# An antibody Fv against a DUF982 domain-containing protein

The target is a DUF982 domain-containing protein from a Caulobacteraceae bacterium.

Target sequence: MPIQRAYIALISWIDGDVEDADELRVFAESAESAKTLAREIWLRTKAPLWPTCRITSVEAFPPTRLSSLA

Starting Fv, numbered sequentially along its heavy (H:) and light (L:) chains: VH: QVQLLQSGAELVRPGASVTLSCKASGYTFTNYYMHWVKQTPVRGLDWIGAFDPKSGFTASNQKVKGRAILTADKSSSTAYMELRSLTSEDSAVYYCTRYDKRYGMDVWGTGTTVTVSS VL: DVLMTQTPLSLPVSLGGQASISCRSSQSLDEYGFLNPIEWYLQKPGQSPKLLIYKVSKRFSGVPDRFSGSGSGTDFTLKISRVETEDLGVYYCFQTRTYPFTFGGGTKLEIK

Folding the sequences together gives this model.
């Protein structure tokens, strides 16, 4: 059974001169699987609202461990 | 400075049509969707629809299905909303507003009052 | 259509007091946690509406830090600390999860 881990995916997009990025938490077997899943979710949710937006990159990282601070 | 200049108040009869205009300045007109919002004292704000000047993509509220036509003229940076078959329920203030996909409706026109009177 | 139910309809507060406005949706709006599909608008008397909060919790440019937004799923809140006279008017929540986009019914903030 494949082990799934949390990833933070950063999806960059552009529409004309306007650009921004979305940050998405996904669970996947690898960073590459996380990128694929994040792109699919973005295309299913955001693209129908803004059909002129285009993804320019997708990056995926494991989340940073929060330090125990005081 | 980004501005949306709306056309003046309209007094019209039931059954007529009206076309409201919204002239944009201070930004690249085709980079942003234009939204239209209706305001009455009873219902507050109601979203009417959105229009993309670049592609012609349109979305609108079913409450105004077929009666509200959203267009734009790219050469004059002007958005238009035509309302057809007016009734007294269409008496309202109508705003155009620029939608920035990063933030929301970040620039608003001053509104056009439409009064439908028999 | 997503129904946005906003409470209370009228919210009397003392100057310097706190206000809390609730907005609930008829369906879950952000199942993936990234759409952040809630904006808050203020319309002061005699003015056009203006954007206060975007992406659920982010303050738009020039909005004081006494305004804060929060929420997830179906339950969203705008809080205002240290209410001032310039804060008076009608507050609206707005969802951008799906077309048609919809406003809440509004909350009138007023001095008691």
């Amino acid at each position: 059974m494949p082990i799934q881990r949390a990833y933070i995916a950063l999806i960059s997009w552009i529409d004309g001169d306007v650009e921004d990025a979305d940050e998405l938490r996904v669970f996947a077997e690898s960073a590459e699987s996380a990128k694929t899943l994040a792109r699919e979710i973005w295309l299913r949710t955001k693209a129908p609202l803004w059909p002129t937006c285009r993804i320019t990159s997708v990056e995926a990282f494991p989340p940073t461990r929060l330090s125990s601070l005081a | 400075q980004v501005q949306l200049l709306q056309s003046g108040a309209e007094l019209v009869r039931p059954g007529a049509s009206v076309t409201l205009s919204c002239k944009a300045s201070g930004y690249t007109f085709t980079n942003y969707y234009m939204h239209w919002v209706k305001q009455t004292p009873v219902r507050g704000l109601d979203w009417i629809g959105a229009f993309d000047p670049k592609s012609g993509f349109t979305a609108s509220n079913q409450k105004v299905k077929g009666r509200a036509i959203l267009t734009a003229d790219k050469s004059s940076s002007t958005a238009y909303m035509e309302l057809r078959s007016l009734t007294s329920e269409d008496s309202a203030v109508y705003y155009c507003t620029r939608y920035d996909k990063r933030y929301g409706m970040d620039v608003w026109g001053t509104g056009t009052t439409v009064t439908v009177s028999s | 259509d997503v129904l946005m139910t906003q409470t209370p309809l009228s919210l009397p507060v003392s100057l310097g007091g706190q206000a809390s406005i609730s907005c609930r949706s008829s369906q879950s709006l952000d199942e993936y946690g990234f759409l952040n599909p809630i904006e808050w608008y203020l319309q002061k008397p005699g003015q056009s509406p203006k954007l206060l909060i975007y992406k659920v919790s982010k303050r738009f440019s020039g909005v004081p830090d006494r305004f804060s937004g929060s929420g997830s799923g179906t339950d969203f809140t705008l809080k205002i600390s240290r209410v001032e006279t310039e804060d008076l008017g009608v507050y609206y929540c707005f969802q951008t999860r799906t077309y048609p986009f919809t406003f809440g019914g509004g909350t009138k903030l007023e001095i008691k």

All structures and binding outcomes here are computer predictions, not measurements.

## The margins of the interface

The first mutant is H:D52H, at an aspartate that grazes the target's T52 (target residues carry no prefix). In short, binding is likely worse. The histidine packs against T52, and H:K101 adds packing with D15. These gains do not explain the decline, and the starting design remains the template.

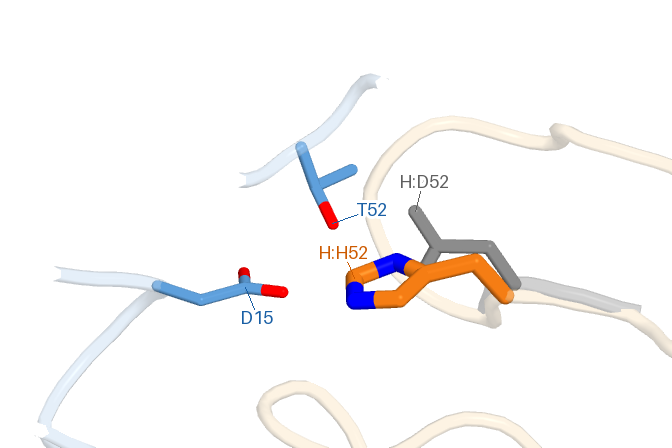
H:D52H beside the target's D15 and T52, with the old side chain gray, the new one orange and target residues blue. Dashes in these pictures mark polar contacts in a single prediction; a bond that most other predictions lack is treated as absent in the text.

H:D100Y replaces an aspartate that just reaches V18. Compared with the template, it is predicted to reduce affinity. The tyrosine packs on V18 while H:R102 loses its own contact there, so the ring may merely displace a useful neighbor.

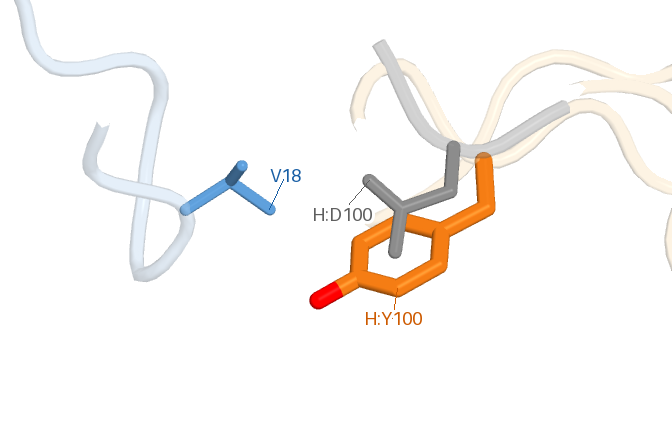
H:D100Y with the target's V18.

L:L35H exchanges a leucine that rests on T45. The model suggests that this leaves affinity lower than before. The histidine finds no stable partner, and L:Y32 also leaves T45. Losing both contacts with this helix plausibly accounts for the cost.

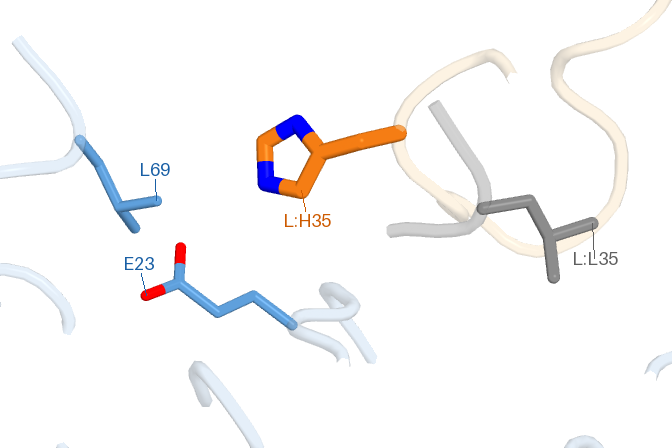
L:L35H near the target's E23 and L69, with the old binder laid onto the new pose.

## The acidic patch and the aromatic contacts

The next mutant combines H:Y32K, H:D52H and H:K101R. In the template, H:Y32 packs on V18 and H:D52 grazes T52, while H:K101 lies against W13, W50 and C53 and forms a salt bridge with D15. The combination is expected to strengthen the complex, and it becomes the template.

H:K32 now pairs with D17, and H:H52 packs on T52. H:R101 keeps the salt bridge and both tryptophans, exchanging C53 for packing on D15. Nearby, H:N31 meets G16, and H:Y33 and H:R102 gain hydrogen bonds to the backbones of T52 and E19, respectively. Basic side chains plausibly suit this acidic surface, but this mutant alone cannot apportion the credit.

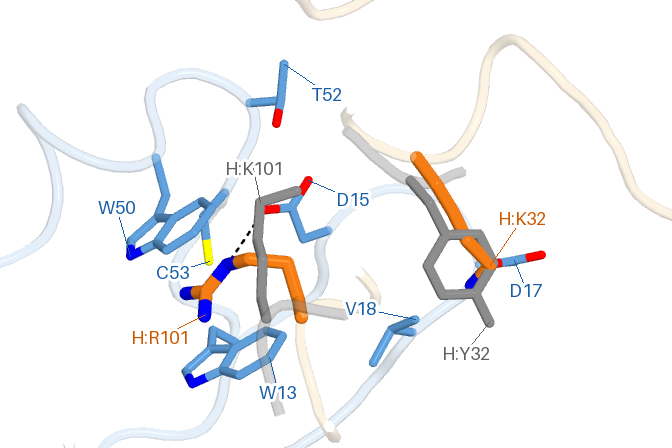
H:K101R and H:Y32K among the target's W13, D15, D17, V18, W50, T52 and C53.

H:D100Y is applied to this new template, where the aspartate still only brushes V18. The predicted outcome is no real change in binding. The tyrosine again packs on V18, but H:N31 loses its hydrogen bond to D17, perhaps cancelling the gain. The aspartate is retained.

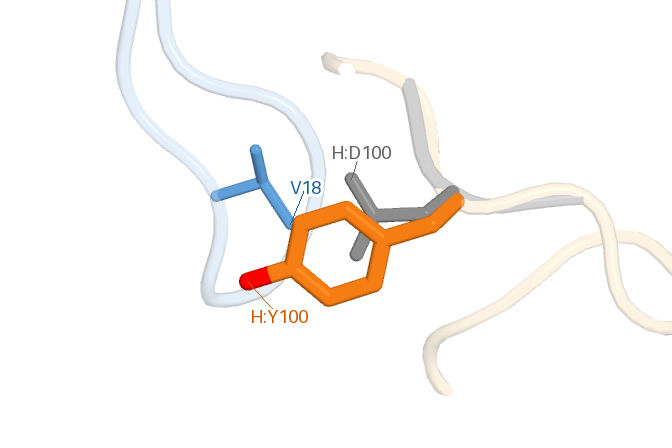
H:D100Y and the target's V18.

H:Y33N, L:F34R and L:T96V arrive together. H:Y33 packs on W50 and hydrogen-bonds to T52; L:F34 sits among D22, L24, I41, W42 and K46; L:T96 skims L49. The likely result is far worse binding. The asparagine hardly reaches W50, the arginine only grazes E23 and L24, and the valine remains marginal. H:H52 shifts from T52 to W50 and P51. Removing two well-seated rings probably does the damage, although neither change is isolated.

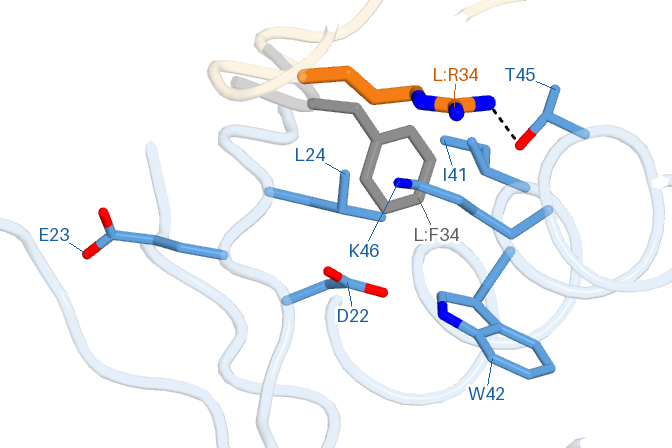
L:F34R with the target's D22, E23, L24, I41, W42, T45 and K46.

H:R101K restores lysine in place of the arginine that packs on W13 and W50 and pairs with D15. Relative to the template, it is predicted to reduce affinity. The lysine still touches both tryptophans, but its salt bridge moves to D22, and the backbone hydrogen bonds to T52 and E19 disappear. This reversal isolates a contribution from arginine, whose flat guanidinium group may be better at bridging a carboxylate while lying against aromatic rings.

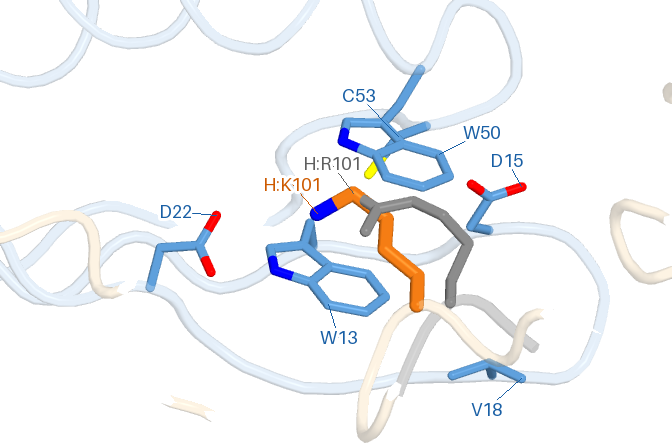
H:R101K among the target's W13, D15, V18, D22, W50 and C53.

H:F57K, L:Y32I and L:K55R respectively alter a ring on P51, a ring on I41 and T45, and a lysine paired with D20. The model suggests that they leave affinity far lower than before. It cannot place this mutant on the target with confidence, so no new contacts can be described. The loss of two aromatic side chains is a plausible but unproven cause.

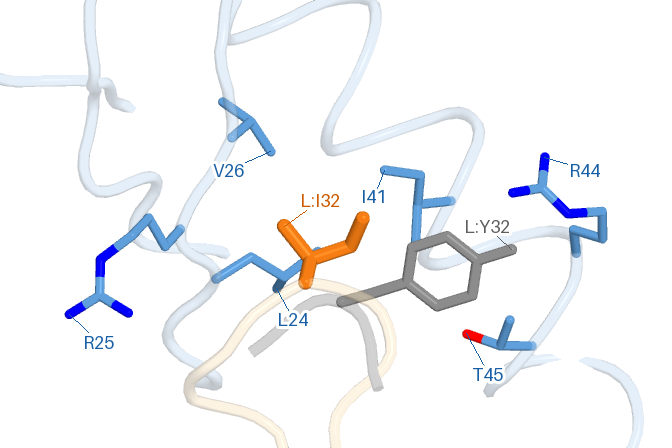
L:Y32I with the target's L24, R25, V26, I41, R44 and T45.

## The surface around D15, V18 and W50

H:D100S shortens the aspartate at the edge of V18. This is expected to weaken the complex. The serine makes no lasting contact, H:Y33 picks up P51, and H:R101 switches its salt bridge from D15 to D22. The aspartate may therefore help to shape CDR-H3 and orient the neighboring arginine.

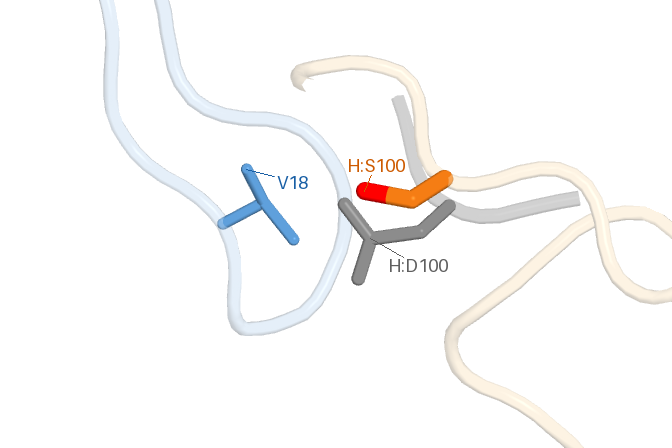
H:D100S near the target's V18.

Another mutant joins H:Y33F, H:R101K and L:G33H. The old tyrosine contacts W50 and T52, the arginine spans W13, D15 and W50, and the glycine barely meets E23 and L24. The computed outcome is a large loss of binding. Phenylalanine packs on W50 and P51 but, lacking a hydroxyl, makes neither hydrogen bond to T52. The lysine again pairs with D22, and the histidine packs on R25. Since H:R101K alone costs less, one or both of the other substitutions probably add to the penalty.

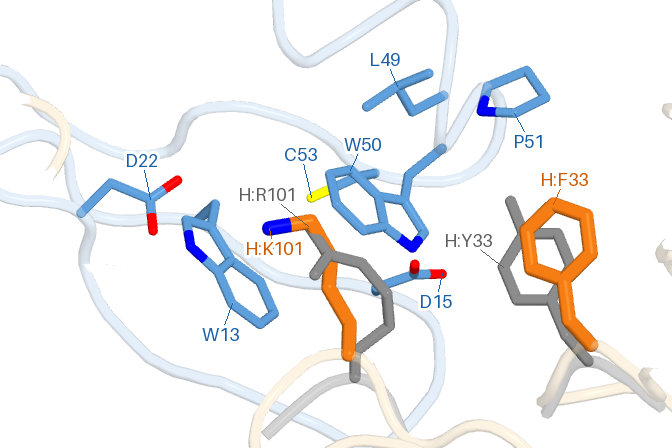
H:R101K and H:Y33F with the target's W13, D15, D22, L49, W50, P51 and C53.

H:K32Y, H:D100L and L:R97Y replace the lysine paired with D17 and two residues that graze V18 and L49, respectively. Binding is likely worse. H:Y32 trades the salt bridge for a hydrogen bond to D17 and packing on V18, while the other two positions stay peripheral. H:R101 leaves D15 for D22, as it does with serine at H:100. The disrupted charge pairs offer an explanation, though no single substitution can be blamed.

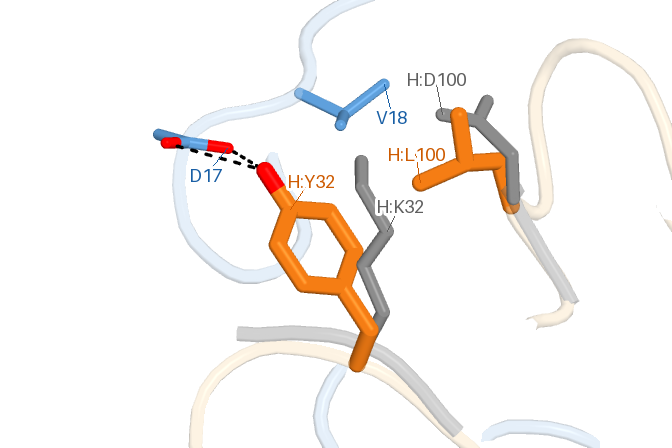
H:K32Y and H:D100L beside the target's D17 and V18.

## CDR-L1 and the P48–P51 segment

L:L35K changes a leucine that, in the current template, only skirts E23. It is predicted to enhance affinity and is carried forward. The lysine also barely reaches E23, and H:N31 loses its packing on G16, so direct contacts do not explain the gain. Longer-range attraction to the acidic strand is possible, which the largely neutral histidine tried earlier would not supply.

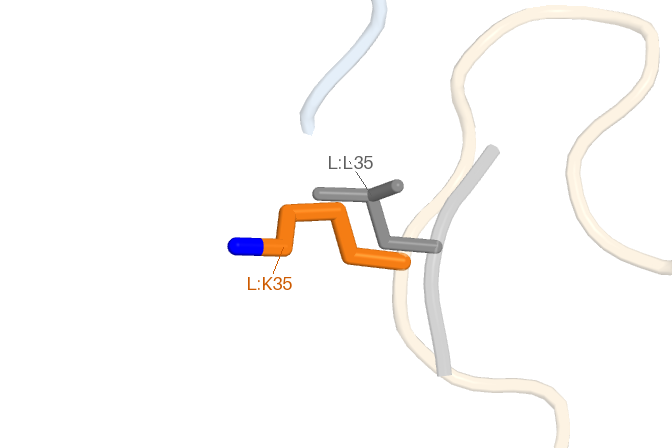
L:L35K, with no target residue close enough to be drawn.

H:F57Y adds a hydroxyl to the ring that packs on P51. The model suggests that affinity ends up lower than before. The tyrosine keeps P51 and gains a hydrogen bond to the backbone of P48. The contacts give no clear reason for the loss, although the bond may not repay the cost of stripping water from the hydroxyl.

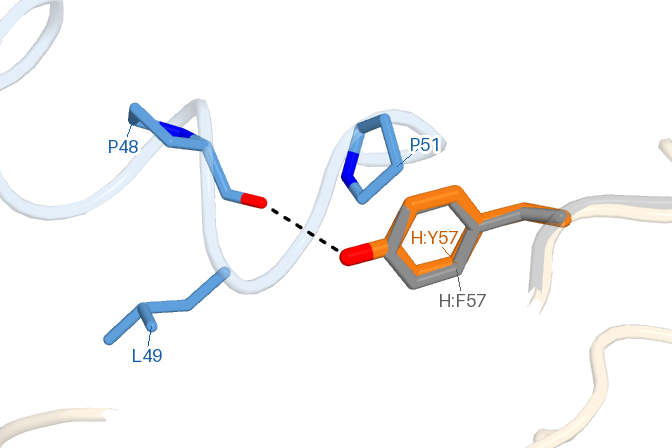
H:F57Y against the target's P48, L49 and P51.

L:P37T replaces a proline with no persistent target contact. It is expected to strengthen the complex, and the mutant becomes the template. The threonine only brushes K46, but L:Y32 gains packing on L24 and H:N31 recovers G16. Releasing proline's backbone constraint may let CDR-L1 settle more closely on the target.

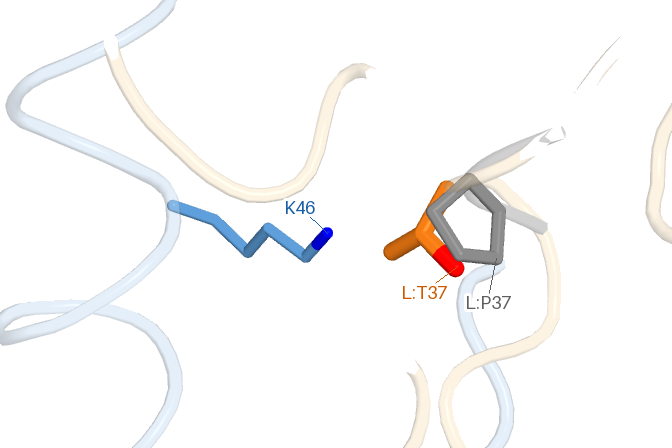
L:P37T near the target's K46.

L:Y99F removes the hydroxyl from a tyrosine that packs on L49 and hydrogen-bonds to its backbone. The predicted outcome is essentially unchanged binding. Phenylalanine keeps the packing and loses the bond, suggesting that the ring does most of the work. The template keeps its tyrosine.

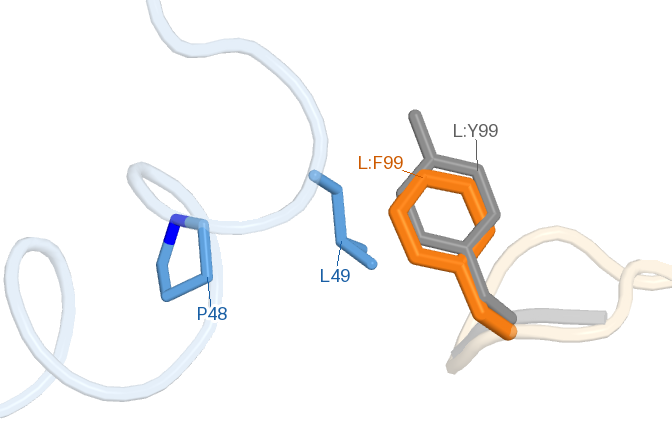
L:Y99F beside the target's P48 and L49.

## The interface as a whole

The best design carries H:Y32K, H:D52H, H:K101R, L:L35K and L:P37T. It is predicted to bind far better than the start, with a confidently modelled interface.

Final Fv: VH: QVQLLQSGAELVRPGASVTLSCKASGYTFTNKYMHWVKQTPVRGLDWIGAFHPKSGFTASNQKVKGRAILTADKSSSTAYMELRSLTSEDSAVYYCTRYDRRYGMDVWGTGTTVTVSS VL: DVLMTQTPLSLPVSLGGQASISCRSSQSLDEYGFKNTIEWYLQKPGQSPKLLIYKVSKRFSGVPDRFSGSGSGTDFTLKISRVETEDLGVYYCFQTRTYPFTFGGGTKLEIK

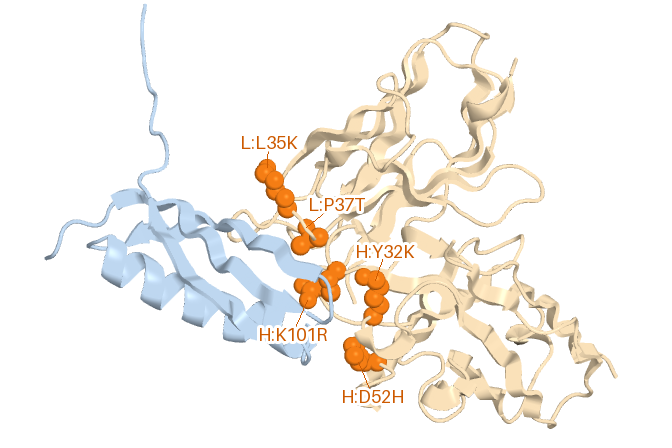
The final complex, with the target pale blue, the binder pale orange and side chains that differ from the start as orange spheres.

The predictions favor basic side chains facing the target's acidic stretch: H:K32 at D17, H:R102 and L:K55 at D20, and arginine rather than lysine at H:101, between D15, W13 and W50. They also favor lysine at L:35 and threonine at L:37, apparently through indirect effects.

Aromatic rings carry much of the remaining interface. H:Y33 and H:Y99 meet W50, H:F57 covers P51, L:Y32 and L:F34 lie against L24 and I41, and L:Y99 and L:F101 pack on L49. Phenylalanine is preferred at H:57, while either ring serves at L:99. The case for keeping H:Y33, L:Y32 and L:F34 rests on their contacts and on combined mutants.

The predictions argue against giving up these rings, drawing H:101 away from D15, or replacing H:D100 despite its slight contact. An added contact is not enough by itself: H:F57Y gains one yet is predicted to bind worse, and H:D52H appears in a favored design only alongside other substitutions.